# A nanobody against an arginine-bearing loop of a nucleotidyltransferase domain protein

The most distinctive residue at this site was an arginine in an acidic loop, near a helical patch of alanines and carboxylates. The target was a polymerase beta nucleotidyltransferase domain-containing protein from Coriobacteriaceae. All structures and binding effects here were computed, and none was measured.

Target: MAQSVLSVRMDSDTKAAFAAFCEEVGMSVSTAINLFARQTLRERRIPFEISTEPAHTRTASQPAQRVLSRDEIATAVAQAAMRKPGILRVMLFGSYARGEARPDSDIDLRVSYDEGTLTLFGLSEFLQDVQAATGKSVDIVSRHDLGNDEFAREIERDGVTIYERP

Starting nanobody: QVKLEESGGGLVQAGGSLRLSCAASGSNFLLYDMGWFRQAPGKEREFVADISPTSDRIYYADSVKGRFTIYRDNYKNTVYLQMNSLKPEDTAVYYCNALRKLIKRDYWGQGTQVTVSS

Here is the predicted structure of the unmutated complex.
Amino acid sequence: MAQSVLSVRMDSDTKAAFAAFCEEVGMSVSTAINLFARQTLRERRIPFEISTEPAHTRTASQPAQRVLSRDEIATAVAQAAMRKPGILRVMLFGSYARGEARPDSDIDLRVSYDEGTLTLFGLSEFLQDVQAATGKSVDIVSRHDLGNDEFAREIERDGVTIYERP
Amino acid sequence: QVKLEESGGGLVQAGGSLRLSCAASGSNFLLYDMGWFRQAPGKEREFVADISPTSDRIYYADSVKGRFTIYRDNYKNTVYLQMNSLKPEDTAVYYCNALRKLIKRDYWGQGTQVTVSS
């Protein structure tokens, strides 16, 4: 099978950062570019959304552009939990609990709930309500997910209760 | 693992300027989103600014927007925080942070004290 060389002029920092990313995920630069080219040809379009708007030009009214306070998160959680009586306790952990969050950090929550009252669909609605109120991606760990010792250790070490049903 | 060394802190009068520097070593600097955090006495640590590996994504806390500028020199493996129009409420220990987003792991410097007098 014949092969040929593709030469691409690229900003040097972009080239180095892309090469570093490829190495981190275990992929060669050549493989990454071939994957993009093959997927583009298969779909007859650029296979991702293209934006030229820099993130830092977005309006200050978007919560996704800033770090939320613990109180803002607690308020959003309390509001969502009022609509879902089966939510018993919510703990914050991860970067927000450690004071290490950046504007694009996820909110990590451990949710304790009553399975007799709240279904997994209801838990999903709670998640969506918190995401809508905060403008942040939210990751939930429940009792069903505590088979991972890493999460359990992080919650024990850093966890802060931000909601508890009276 | 990346090692971070901050410098440039000190005492300055209100309205003055300082430039913080954070030199990174021991890892490929281009893997990291670089950032600055600060902690005033009796307060929680708070986000100040961050910058992506290629400087195409920069965020600032609302409290410092328009006064502080983050930038990086990838040749020198150094991130900077130019702080202008300093106020007494900017008094804090400033920490450099390096984040490997893919694995959600970050690393911290020891901090540098900034004190803004009236």

Numbering is sequential along each chain, not an antibody scheme. Substituted residues belong to the binder, and their contact partners to the target. Each round was compared with the parent, the best design so far.

## Round 1

D33Y, Y59Q and R100H replaced a backbone hydrogen bond with target Arg102, a ring against Pro103 and a salt bridge to Glu24. The calculation strongly disfavored the set. No reliable pose emerged, and the losses could not be separated.

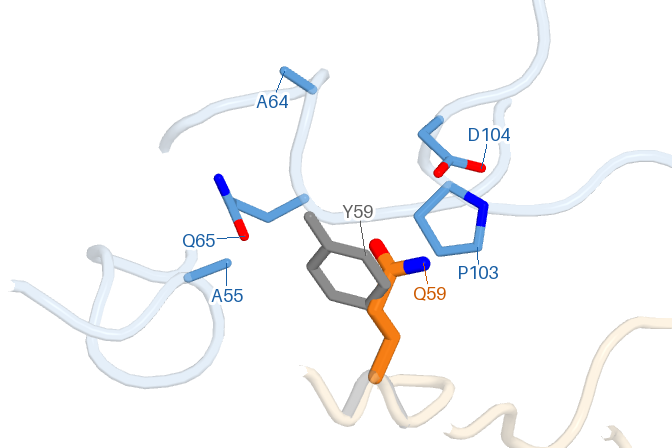
Y59Q overlaid on the parent's pose near target Gln65, Pro103 and Asp104, with the old side chain gray, the new orange and the target blue. Dashes in these pictures mark polar contacts in a single prediction; a bond that most other predictions lack is treated as absent in the text.

## Round 2

D33E lengthened the CDR1 aspartate at target Arg102, while T54K replaced a CDR2 threonine grazing Asp13, Thr14 and Ala17. The pair was predicted to be very damaging. Docking became uncertain, although position 33 kept its charge.

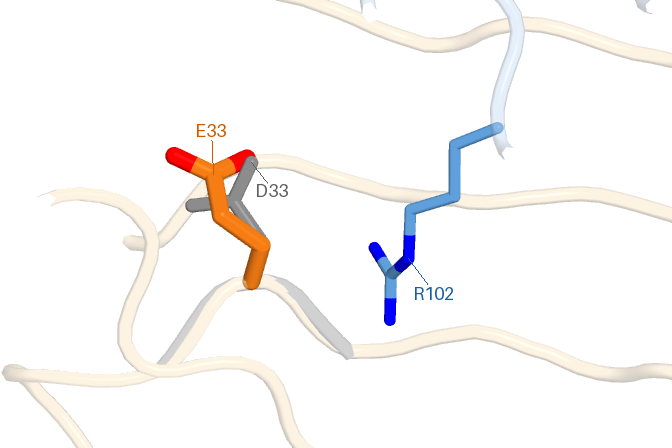
D33E overlaid on the parent's pose beside target Arg102.

## Round 3

L30W and P53A changed a leucine resting on target Ala16 and Ala17 and a proline skimming Ala17. This was heavily disfavored, with no dependable pose. Tryptophan may have crowded the helix, or CDR2 may have needed proline's rigidity.

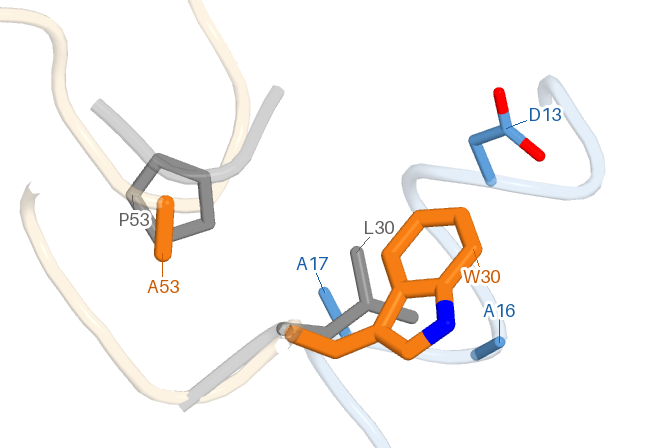
L30W and P53A near target Asp13, Ala16 and Ala17.

## Round 4

D33T, R57V and D106R altered the partner of target Arg102, an arginine touching Ala55 and bridging Asp104, and an aspartate near Glu100. Severe damage was predicted, and placement was unreliable. Any relief of repulsion with Glu100 was perhaps outweighed.

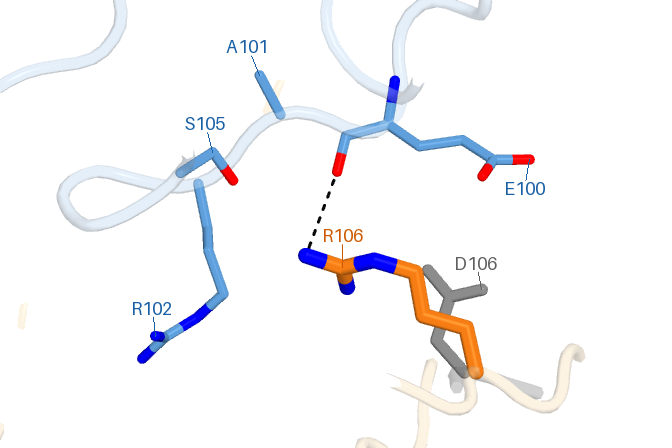
D106R near target Glu100, Ala101 and Arg102.

## Round 5

L31E put a charge against target Ala20, and R57K changed the cation paired with Asp104. The calculation strongly disfavored them and found no trustworthy pose. The new glutamate plausibly sat too near target Glu24.

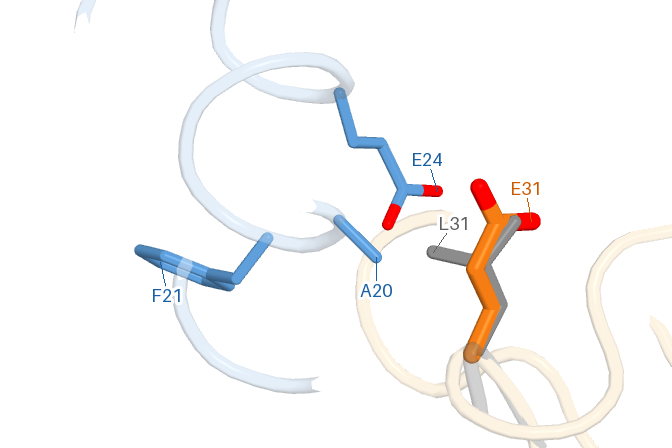
L31E overlaid on the parent's pose near target Ala20, Phe21 and Glu24.

## Round 6

L99F, R100L and L102P changed CDR3 residues that respectively touched target Arg102, bridged Glu24 and covered Phe21, Glu24 and Val25. They were predicted to be highly damaging. The pose was unresolved; besides the charge loss, proline could have distorted the loop.

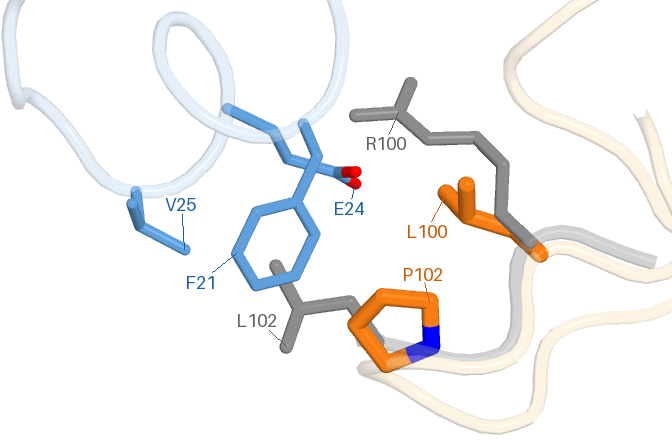
L102P and R100L overlaid on the parent's pose near target Phe21, Glu24 and Val25.

## Round 7

Y59T removed the ring against target Pro103, and N97A removed an amide hydrogen-bonded to Arg102. Both together were sharply disfavored, without a credible complex. The smaller side chains may have left the target loop poorly supported.

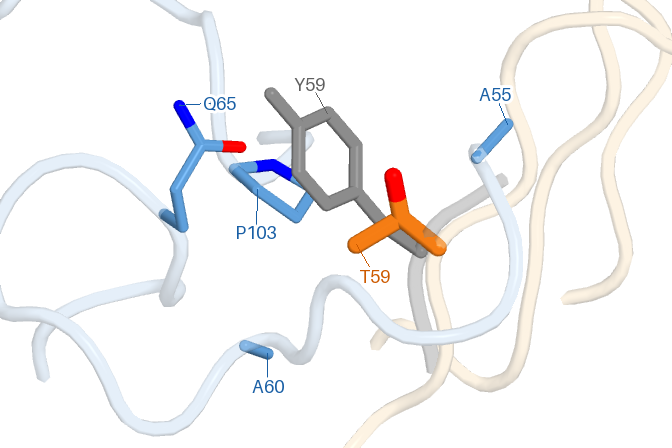
Y59T near target Ala55, Gln65 and Pro103.

## Round 8

R100K and K101N changed the CDR3 salt-bridge partners of target Glu24 and Asp104. The predicted damage was large, and no settled pose remained. Lysine has less reach than arginine, and asparagine lacks charge, so either could have mattered.

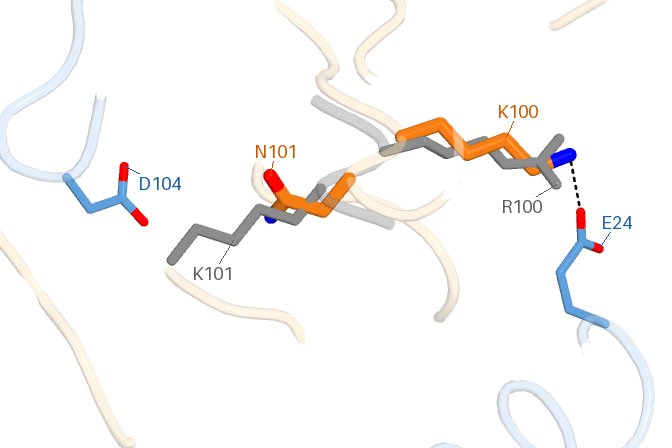
R100K and K101N near target Glu24 and Asp104.

## Round 9

T54I, Y59W and L102H changed the threonine grazing target Asp13, Thr14 and Ala17, the ring on Pro103, and the leucine over Phe21, Glu24 and Val25. The calculation favored the set, which became the parent.

Ile54 settled against target Asp13 and Thr14, Trp59 covered Pro103 and Asp104, and His102 kept Phe21 and Glu24. Added CDR2 packing probably outweighed losses, including binder Asp33's hydrogen bond.

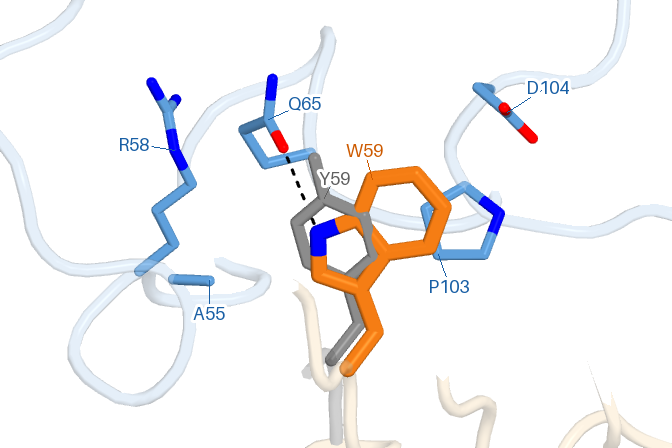
Y59W near target Arg58, Gln65, Pro103 and Asp104.

## Round 10

L31W enlarged a leucine now touching target Ala20 and Glu24, and R57A shortened an arginine now only brushing Asp104. This was predicted to be damaging.

Trp31 added contact with target Glu23 and a hydrogen bond to Ala20's backbone, while Ala57 merely grazed His56. Binder Arg45 lost a salt bridge to target Glu100. Reduced charge complementarity may have offset the extra packing.

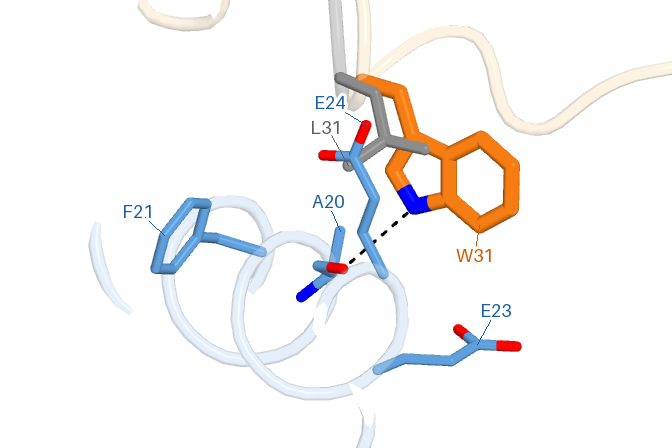
L31W near target Ala20, Glu23 and Glu24.

## Round 11

L30W again replaced the leucine on target Ala16 and Ala17, alongside G35R at the fringe of Arg102. The calculation strongly disfavored the pair, leaving the pose uncertain. Arginine replacing glycine likely brought crowding and repulsion, though tryptophan remained suspect.

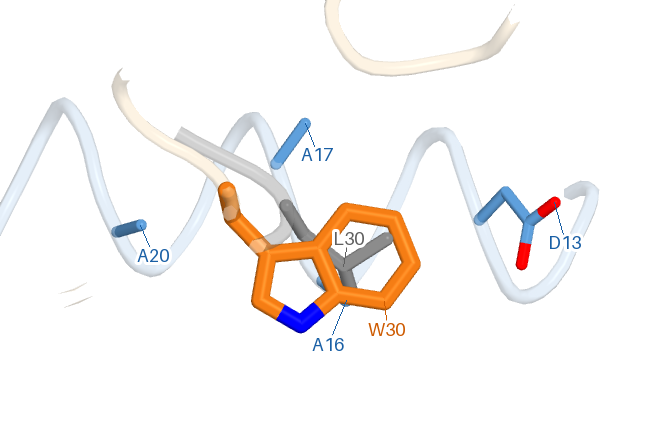
L30W near target Asp13, Ala16, Ala17 and Ala20.

## Round 12

L31P, D33T and R57G changed the contact with target Ala20 and Glu24 and light contacts with Arg102 and Asp104. Heavy damage was predicted, with no convincing placement. Proline and glycine could have reshaped their loops.

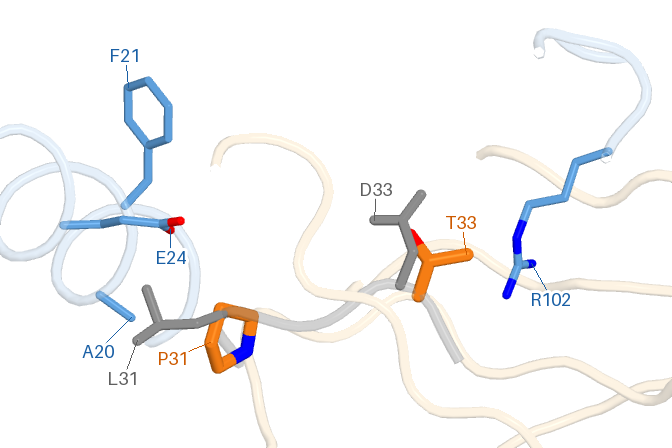
L31P and D33T near target Ala20, Glu24 and Arg102.

## Round 13

L31Y, L99I and K104T replaced leucines against target Ala20/Glu24 and Arg102, plus a lysine skimming Asp106. The combination was disfavored.

Tyr31 retained only target Ala20, Ile99 still touched Arg102, and Thr104 made no lasting contact. Binder Asp50 stopped packing against target Arg102, which now lay near binder Lys101, suggesting a poorer fit around the arginine.

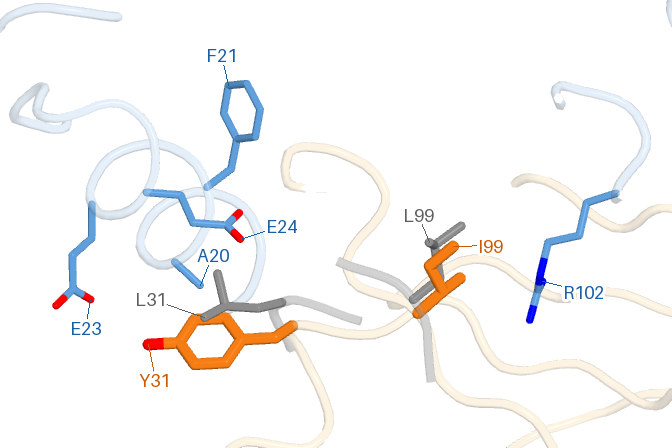
L31Y and L99I near target Ala20, Glu24 and Arg102.

## Round 14

H102R changed the histidine on target Phe21 and Glu24, and D106S neutralized the aspartate near Glu100. The pair was predicted to be advantageous and was carried forward.

Binder Arg102 bridged target Glu24 and reached Val25, while Ser106 hydrogen-bonded to Glu100. Binder Asp33 regained its hydrogen bond, and Arg45 traded its salt bridge for one to target Gly99's backbone. Both substitutions plausibly suited the acidic surface.

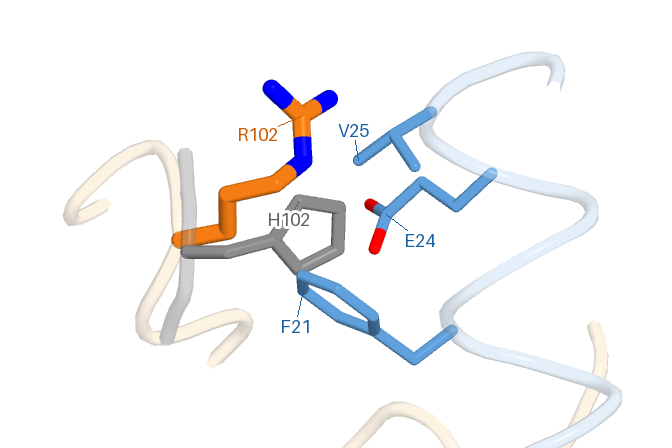
H102R near target Phe21, Glu24 and Val25.

## Round 15

D50Y replaced the aspartate bridging target Arg102, I54V trimmed the contact with Asp13 and Thr14, and R102A removed the arginine bridging Glu24. The calculation strongly disfavored them.

Tyr50 touched target Arg102 and Pro103 and hydrogen-bonded to Asp104, Val54 kept only Asp13, and Ala102 kept Phe21 and Glu24. The new contacts apparently could not replace the lost ion pairs.

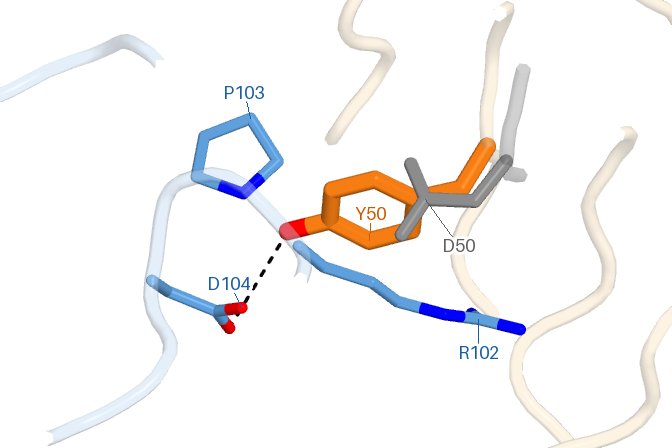
D50Y near target Arg102, Pro103 and Asp104.

## Round 16

G35M, D50W and L99D changed residues that grazed, bridged and lay against target Arg102. They were predicted to be severely damaging, and docking was unreliable. Added bulk may have filled the arginine's space.

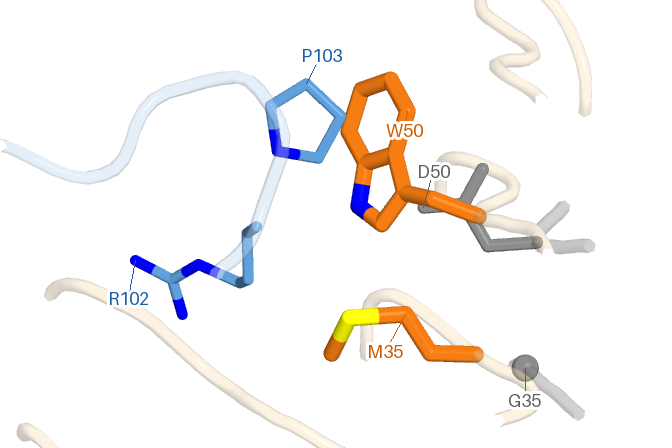
D50W and G35M near target Arg102 and Pro103.

## Round 17

N28D, D50F and R100Y replaced a faint contact with target Ala20 and salt bridges to Arg102 and Glu24. The result was strongly disfavored.

Asp28 bridged target Arg38, Phe50 touched Arg102 without pairing its charge, and Tyr100 brushed Arg42. These new partners, and binder Leu31 leaving target Ala20, suggested a shifted pose.

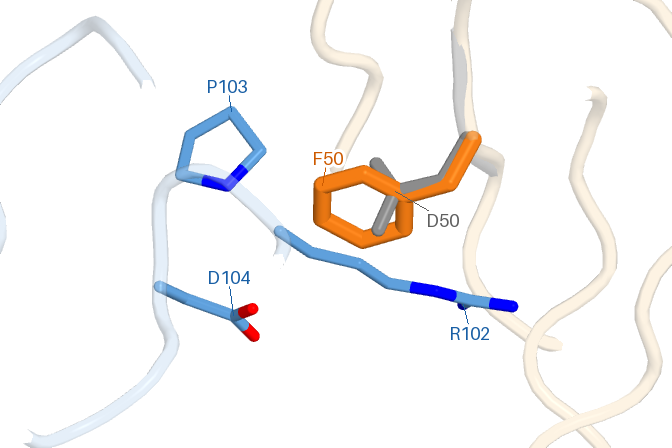
D50F near target Arg102, Pro103 and Asp104, with the parent overlaid on the new pose.

## Round 18

L30M, W59F and R102L changed the residues on target Ala16/Ala17, Pro103/Asp104 and Phe21/Glu24/Val25. The calculation favored this set, and it was kept.

Met30 additionally reached target Asp13, Phe59 touched Gln65 and Pro103, and binder Arg57 bridged Asp104. Leu102 retained only packing against target Glu24, so the preceding arginine's charge seemed dispensable. No substitution could be credited alone.

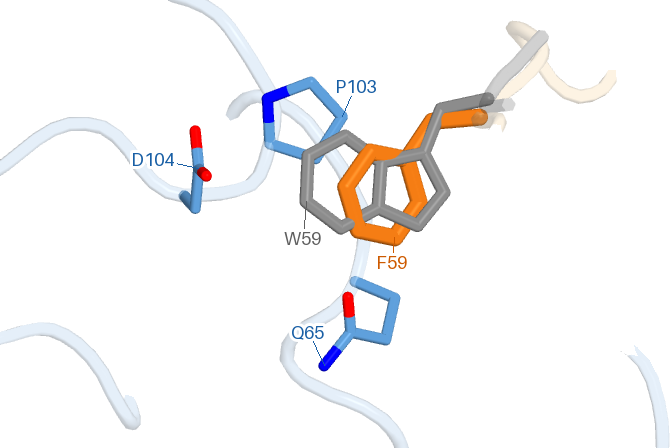
W59F near target Gln65, Pro103 and Asp104.

## What the predictions favor

The best design came from round 18. It carried L30M, T54I, Y59F and D106S, with position 102 back to leucine, and was strongly favored over the start, with a confidently modelled interface.

Final nanobody: QVKLEESGGGLVQAGGSLRLSCAASGSNFMLYDMGWFRQAPGKEREFVADISPISDRIFYADSVKGRFTIYRDNYKNTVYLQMNSLKPEDTAVYYCNALRKLIKRSYWGQGTQVTVSS

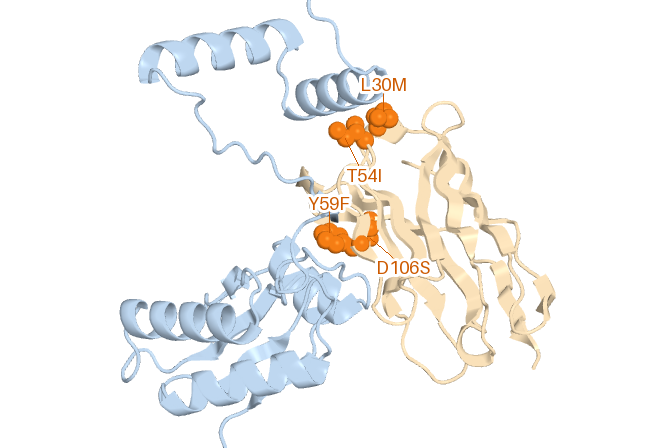
The final complex, with the target pale blue, the binder pale orange and side chains differing from the start as orange spheres.

Substitutions always came in groups, so these preferences are inferences. The predictions favor enclosing target Arg102 with binder Asp50 for charge, Asp33 and Asn97 for hydrogen bonds, and Leu99 and Phe47 for packing, while keeping Gly35 small.

The target's carboxylates call for cations: binder Arg100 for Glu24, Arg57 and Lys101 for Asp104, and Lys104 for Asp106 and Asp139. Target Glu100 suits a neutral hydrogen-bonding residue at binder position 106, with framework Phe37 and Trp108 alongside.

Target Pro103 favors an aromatic at binder position 59. The helical patch suits aliphatic side chains at binder positions 30, 31 and 54, while position 102 accepts leucine, histidine or arginine.

The predictions argue against aromatics at binder positions 30, 31 and 50, prolines at 31 and 102, and replacing binder Asp33, Arg57 or Arg100, even with a residue of the same charge.